Mutating a nanobody against a Mucorales HMG box protein

The target is an HMG box domain-containing protein from Mucorales.

Target sequence, possibly a single domain of the protein: MTNTAITNTTDTAKNNDEIQRPMNSFMVFRSEKRDEIASRCPGASYCDISKVIAKWWKELPEEEKEPYRERARIAKIEHANMYK

Starting nanobody, with residues numbered sequentially along the chain: DVQLVESGGGLVQPGGSLRLSCAASGRTDGIGTMGWFRQAPGKAREFVVAILWDEILKDAVSLEGRFTISRDNAKNTVYLQINSLRPEDTAVYYCASARFTRGGSGFRGDRGPYWGQGTLVTVSS

Backbone model:
């Protein structure tokens, strides 16, 4: 008995000049908090915004970091599936 | 559910100083952010300085260190010390507050911003 598997290979990612690394958990947190701060404090120093966010992440309890780690883990899996 | 009251504005000569106060009342639990904006005649409201929890967030243009924010947590009050005043500092100064969370994900509900009614600072000879 012969089993035939049809494998579909698509290179749709090759047509996208925006191939980028998935964000790690800090980058996910930073992106979210940067948007929130910038929307409320337009014109604020980007240097100060970055310093605030880095300190908040450092001081955040591990339990509160976990949602960001999960989002980063999912993004990494999705990125890997694009390049199989 | 948060009320903000500014005070301390007035007429001052160039080179002078003023200290503005903003007292928060009502439902003040969880307020992690308080700050100052200003609106000069004919201009858009612009950010001056804020305290986001325990960090100071300054304006990108740099006000040359002439604007200093401080906070009295026991009174839910922030202050704006304005030194070396210039005619271009003439504006209505507004206090703003919000319930920022440092952690957690997703979208925030309507947690502000809450605004005071403003206090006028006039710098003139």
């Amino acid at each position: 008995m012969t089993n035939t598997a049809i494998t579909n290979t698509t290179d749709t990612a090759k047509n996208n000049d925006e191939i980028q690394r998935p964000m790690n958990s800090f980058m996910v947190f930073r992106s979210e908090k940067r948007d929130e701060i910038a929307s409320r404090c337009p014109g604020a120093s980007y240097c100060d915004i970055s310093k605030v966010i880095a300190k908040w992440w450092k001081e955040l309890p591990e339990e509160e970091k976990e949602p960001y780690r999960e989002r980063a883990r999912i993004a990494k899996i999705e990125h890997a599936n694009m390049y199989k | 559910d948060v009320q903000l009251v500014e005070s301390g504005g007035g007429l001052v000569q160039p080179g002078g100083s003023l200290r503005l106060s903003c007292a928060a009342s009502g439902r003040t639990d969880g307020i992690g952010t308080m700050g100052w904006f200003r609106q000069a005649p004919g201009k858009a409201r612009e950010f001056v300085v804020a305290i986001l929890w325990d960090e100071i967030l300054k304006d990108a243009v740099s006000l040359e260190g002439r604007f200093t924010i401080s906070r009295d947590n026991a009174k839910n009050t922030v202050y704006l010390q304005i030194n070396s005043l210039r005619p271009e500092d003439t504006a209505v100064y507004y206090c703003a507050s919000a319930r920022f969370t440092r952690g957690g994900s997703g979208f925030r509900g309507d947690r502000g911003p809450y605004w005071g009614q403003g206090t006028l600072v006039t710098v003139s000879s």

All structures and effects on binding described here are computed, not measured.

1. The first variant carries T101→R and G103→L in the binder's CDR3. T101 hydrogen-bonds to target K33 through backbone, while G103 grazes target K33, L60, E64 and Y68. Following these mutations, predicted binding is reduced, and the starting design remains the running best. The variant cannot be placed reliably on the target. Both side chains grow, so crowding is plausible, as is repulsion between the arginine and target K33.

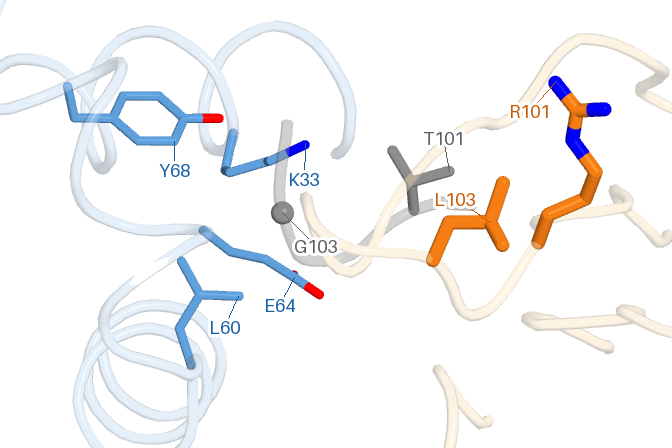
G103→L and T101→R are overlaid on the earlier pose near target K33, L60, E64 and Y68, with old side chains gray, new ones orange and target residues blue. Here and below, any dashes link polar atoms that lie close in one sampled model; some don't hold up in repeat predictions, and the text doesn't count them.

2. In CDR2, I56→F puts an aromatic ring where the isoleucine only brushes target D48. Looking at this mutation, the predicted verdict is unfavorable, and I56 stays. No dependable binding pose emerges, and the faint original contact does not explain the loss.

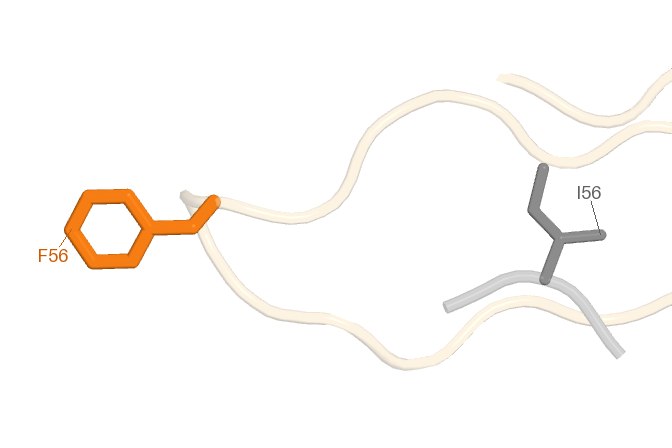
I56→F is overlaid on the earlier pose, with no target residue near enough to draw.

3. K58→R exchanges one positive CDR2 residue for another. The lysine forms a salt bridge and a backbone hydrogen bond with target D48, and its main chain bonds to that of target S45. The modelled interface after K58→R is plausibly more stable, and this variant becomes the running best. Arginine keeps those interactions and also packs against D48. Its broad, flat guanidinium group probably offers the aspartate more surface while supplying the same charge.

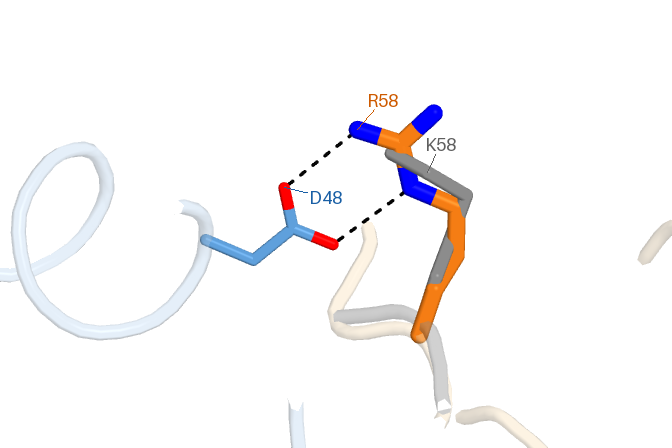
K58→R is shown beside target D48.

4. This variant combines L57→I with G103→D. Binder L57 rests against target C41, A44, D48 and I49, and G103 lies at the fringe of target K33, L60, E64 and Y68. Following the pair, computed binding is reduced, and neither is kept. I57 trades target C41 for I37 and V52, while D103 only skims target L60 and E64. Binder G104 loses its backbone hydrogen bonds to target K33 and Y68, and R58 its packing against target D48. The aspartate may unsettle the loop near the negative E64, though isoleucine's different branching could contribute.

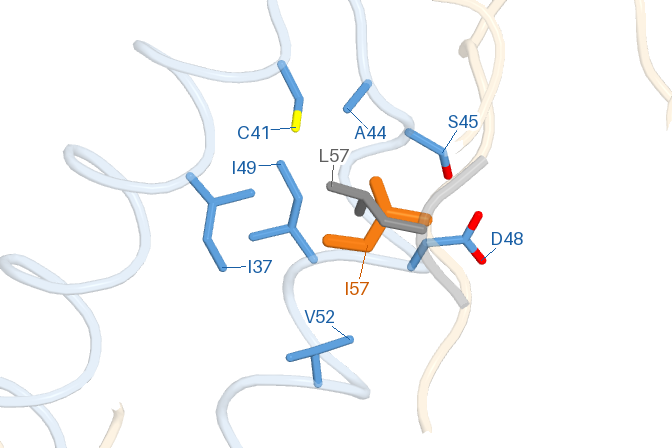
L57→I is shown among target I37, C41, A44, D48, I49 and V52.

5. D54→E lengthens a CDR2 acid that pairs with target K55 and sits near the like-charged target E59. With it, G104→H replaces the CDR3 glycine whose backbone bonds to target K33 and Y68. Looking at these mutations, the computed verdict is strongly unfavorable, so the running best stands. No trustworthy pose is found. The longer acid might fit poorly between the target's charges, or histidine might not suit the loop.

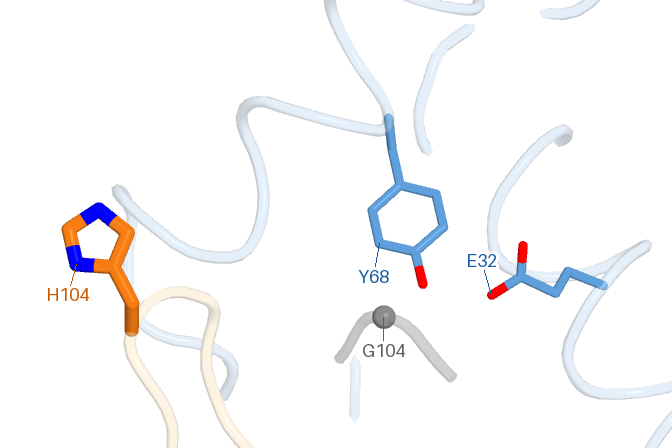
G104→H is superimposed on the earlier pose near target E32 and Y68.

6. T101→S removes a methyl group from a CDR3 residue that, in the running best, has only marginal contact with target K33. The predicted interface after T101→S is plausibly as stable as before, and the mutation is not adopted here. S101 makes a backbone hydrogen bond to K33, while binder R58 stops packing against target D48. The methyl group appears dispensable.

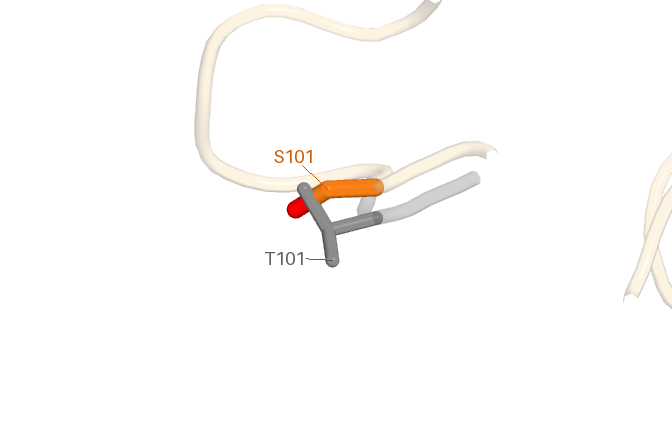
T101→S is shown with no target residue within drawing distance.

7. E55→R and D59→Y each replace an acid in the binder's CDR2. E55 lies against target V52 and K55 and forms a salt bridge with the latter; D59 lightly touches target G43, A44 and S45. Following these mutations, predicted binding is greatly reduced, and both are dropped. The complex has no reliable geometry. Reversing the charge opposite target K55 is a likely cause, but the bulky tyrosine cannot be excluded.

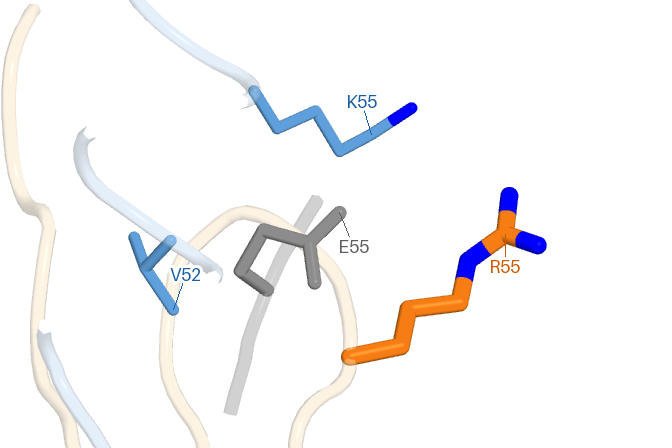
Binder E55→R is shown with target V52 and K55.

8. F100→R and G104→D introduce charges into CDR3. In the running best, F100 leans on target W56, and the G104 backbone bonds to target K33 and Y68. For this pair, the predicted verdict is strongly unfavorable, and neither is retained. Without a credible pose, we can only reason from chemistry: arginine replaces an aromatic contact with a charge, and aspartate may be repelled by nearby target E32.

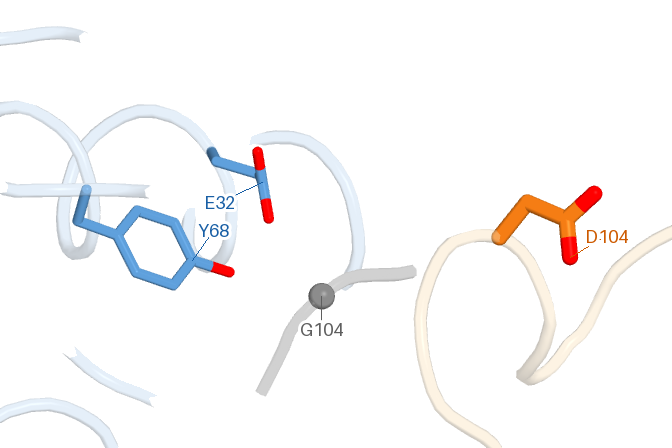
G104→D is laid over the earlier pose beside target E32 and Y68.

9. E55→D shortens the binder acid that contacts target V52 and K55, while G104→Y adds a large ring at the glycine bonded to target K33 and Y68. The modelled interface after these mutations is plausibly far less stable, leaving the running best unchanged. The new contacts are uncertain. Aspartate may lack the reach for the salt bridge, or tyrosine may disturb the loop's shape.

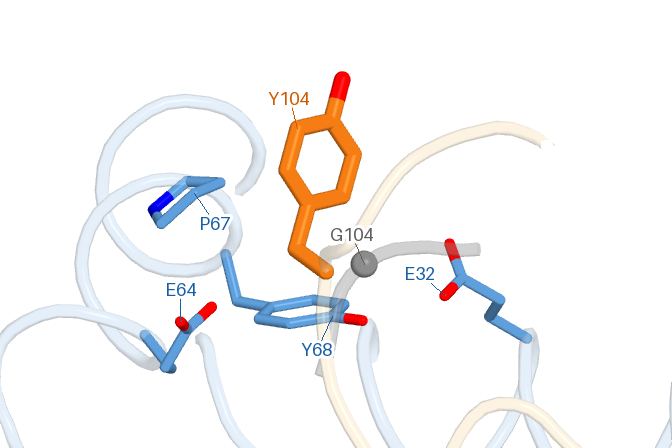
G104→Y is shown with target E32, E64, P67 and Y68.

10. CDR3 now receives F100→Y, T101→S, G104→P and P113→L. Beforehand, F100 packs against target W56, G104 bonds to target K33 and Y68, and T101 and P113 graze target K33 and R40, respectively. Following these mutations, predicted binding is enhanced, and all four enter the running best. P104 nestles against target P67 and Y68, and binder G103 takes over the backbone bonds to K33 and Y68. The other new residues keep their predecessors' contacts, while binder R58 loses its packing with target D48 and A60 its bond to target G43. Proline may stiffen the loop while adding a compact nonpolar surface, although its contribution is not isolated.

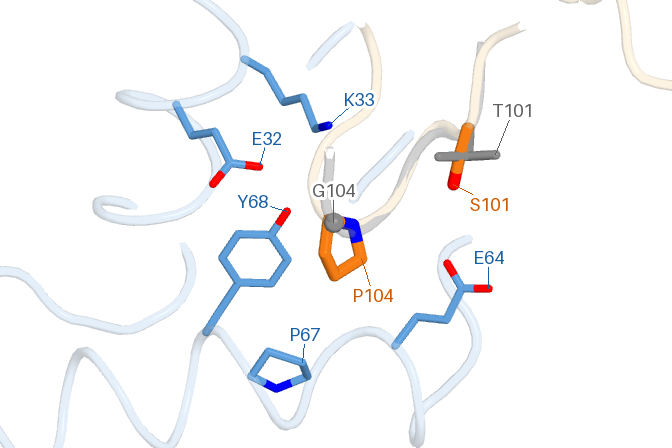
G104→P and T101→S are shown with target E32, K33, E64, P67 and Y68.

11. G103→D comes with S105→G. Binder G103 now bonds through its backbone to target K33 and Y68, and S105 skirts target E32, K33, E36 and Y68. Looking at the two mutations, the computed verdict is strongly unfavorable, and both are discarded. The binder finds no convincing placement. A side chain at 103 may disrupt the close backbone approach, and glycine at 105 may loosen the loop.

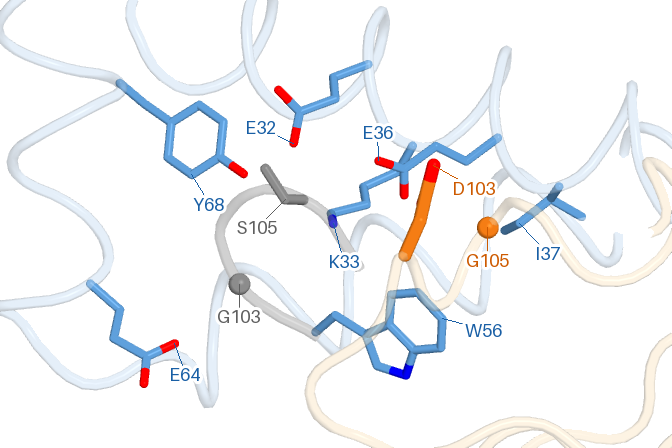
G103→D and S105→G are overlaid on the earlier pose near target E32, K33, E36, E64 and Y68.

12. G103→Q, on its own, puts a neutral polar side chain on that same glycine bonded to target K33 and Y68. The predicted interface after G103→Q is plausibly much less stable, so glycine stays. Q103 loses the hydrogen bonds and scarcely reaches K33, and binder L52 and R102 no longer pack against target W56. Since no charge is added, this position probably needs glycine's small size or its freedom to adopt unusual backbone angles.

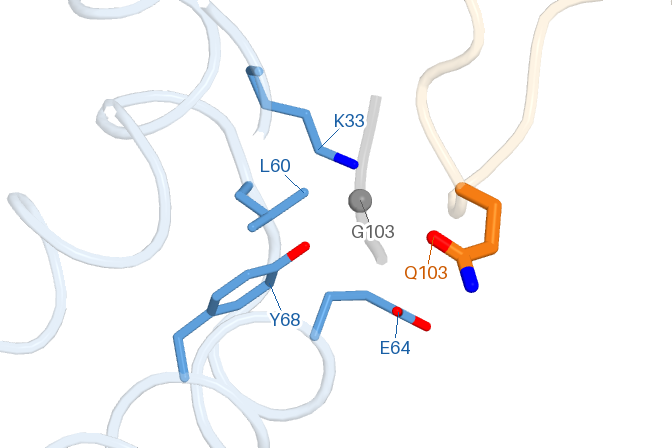
G103→Q is shown among target K33, L60, E64 and Y68.

13. This variant carries L52→V in CDR2 and S101→G, G109→N and L113→E in CDR3. L52 contacts target I37 and W56, G109 bonds through its backbone to target R40, and S101 and L113 brush target K33 and R40, respectively. Following these mutations, computed binding is essentially unaltered, and none is carried forward. The pose shifts: the new valine meets target V52, the G101 backbone bonds to target W56, and N109 and E113 make no lasting contact. Binder W53, E55 and R58 gain packing against target K55, K51 and D48, respectively, but E55 loses its salt bridge and Y100 its packing with target W56. The gains and losses seem to cancel.

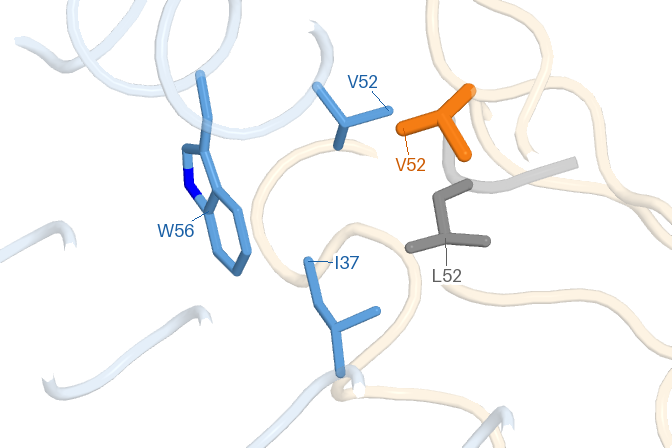
Binder L52→V is shown with target I37, V52 and W56.

14. E55→K, L57→I, R102→L and D110→S span CDR2 and CDR3. Binder E55, R102 and D110 form salt bridges with target K55, E59 and R40, respectively. R102 also lies against target W56, and L57 sits among target I37, C41, A44, D48 and I49. For this set, the predicted verdict is strongly unfavorable, and the running best holds. No pose can be trusted. Removing complementary charges while placing a lysine opposite target K55 is a likely explanation, though no single mutation can be blamed.

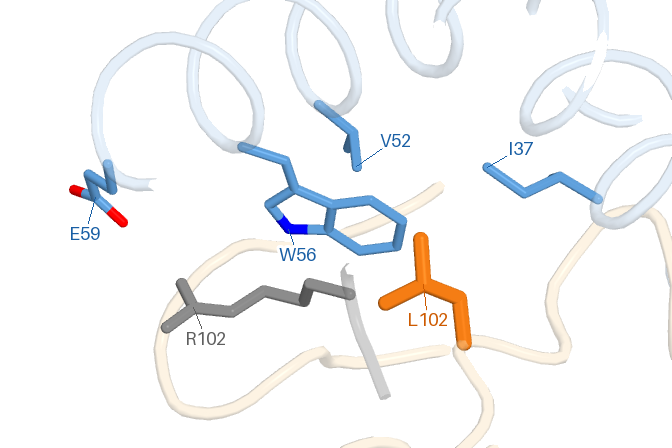
R102→L is superimposed on the earlier pose near target I37, V52, W56 and E59.

15. In CDR3, A98→L enlarges a residue with no consistent target contact, and Y100→F removes the hydroxyl from the ring resting on target W56. The modelled interface after these mutations is plausibly more stable, making this the running best. L98 packs against target C41 and makes a backbone hydrogen bond to target R40, while F100 spreads across target E36, I37, R40, C41 and W56. R40 also gains a backbone bond with binder R99 and packing from L113, although binder L52 leaves target I37 and R102 loses its salt bridge to target E59. Fuller nonpolar packing around R40 and C41 probably outweighs these losses, but the effects of the two mutations cannot be separated.

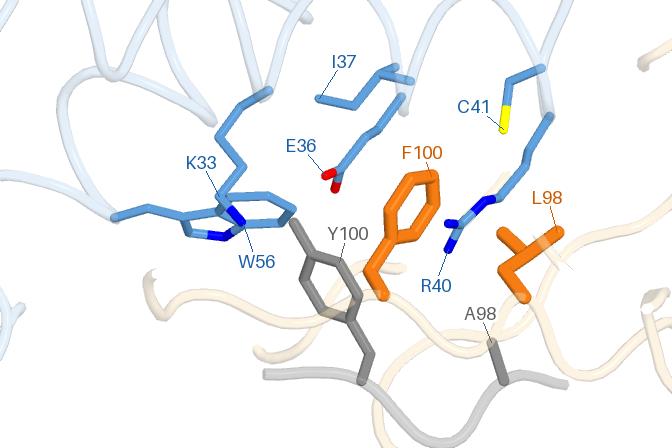
Y100→F and A98→L are shown with target K33, E36, I37, R40, C41 and W56.

16. I56→D, R58→I and D59→Q in CDR2 accompany G103→A in CDR3. R58 holds target D48 by salt bridge, packing and a backbone bond, pairs with the main chain of target S45, and lies near the positive target K51. I56 grazes D48, D59 skims target G43 to S45, and the G103 backbone bonds to target K33. Following these mutations, predicted binding is greatly reduced, and none is kept. The binding geometry is unresolved. Losing the arginine while adding an acid near target D48 probably hurts, and even alanine may be too large at binder position 103.

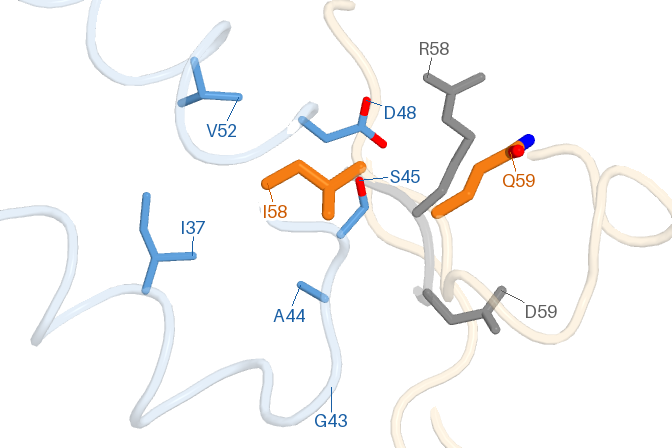
R58→I and D59→Q are laid over the earlier pose near target G43, A44, S45 and D48.

The overall best is variant 15, which differs from the start by K58→R, A98→L, T101→S, G104→P and P113→L. It is predicted to bind far better than the starting nanobody, and its interface is modelled with confidence.

Final sequence: DVQLVESGGGLVQPGGSLRLSCAASGRTDGIGTMGWFRQAPGKAREFVVAILWDEILRDAVSLEGRFTISRDNAKNTVYLQINSLRPEDTAVYYCASLRFSRGPSGFRGDRGLYWGQGTLVTVSS

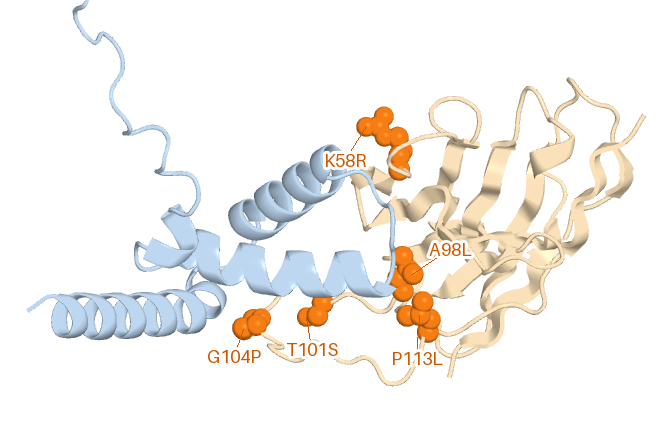
The final complex is shown with the target in pale blue, the binder in pale orange and the side chains that differ from the start as orange spheres.

For this target, the predictions favor nonpolar and aromatic side chains covering its I37, C41, A44, I49, V52 and W56. The binder supplies them through framework F47, through L52, W53 and L57 in CDR2, and through L98 and F100 in CDR3, with R102 also resting on target W56. Around this patch they favor complementary charge: arginine at binder position 58 for target D48 and, less certainly, glutamate at 55 for target K55. Backbone hydrogen bonds tie binder R58 and A60 to the target loop at S45 and G43, and binder L98 and R99 to target R40.

Where CDR3 meets target K33, P67 and Y68, the predictions favor glycine at binder position 103 followed by a compact proline, with either serine or threonine at 101. They argue most directly against replacing binder G103, since every variant that does so fares worse, and against phenylalanine at 56. Large aromatic or acidic residues at binder position 104, a positive charge at 55 and the removal of several salt bridges at once also look best avoided, though that evidence comes only from combined mutations.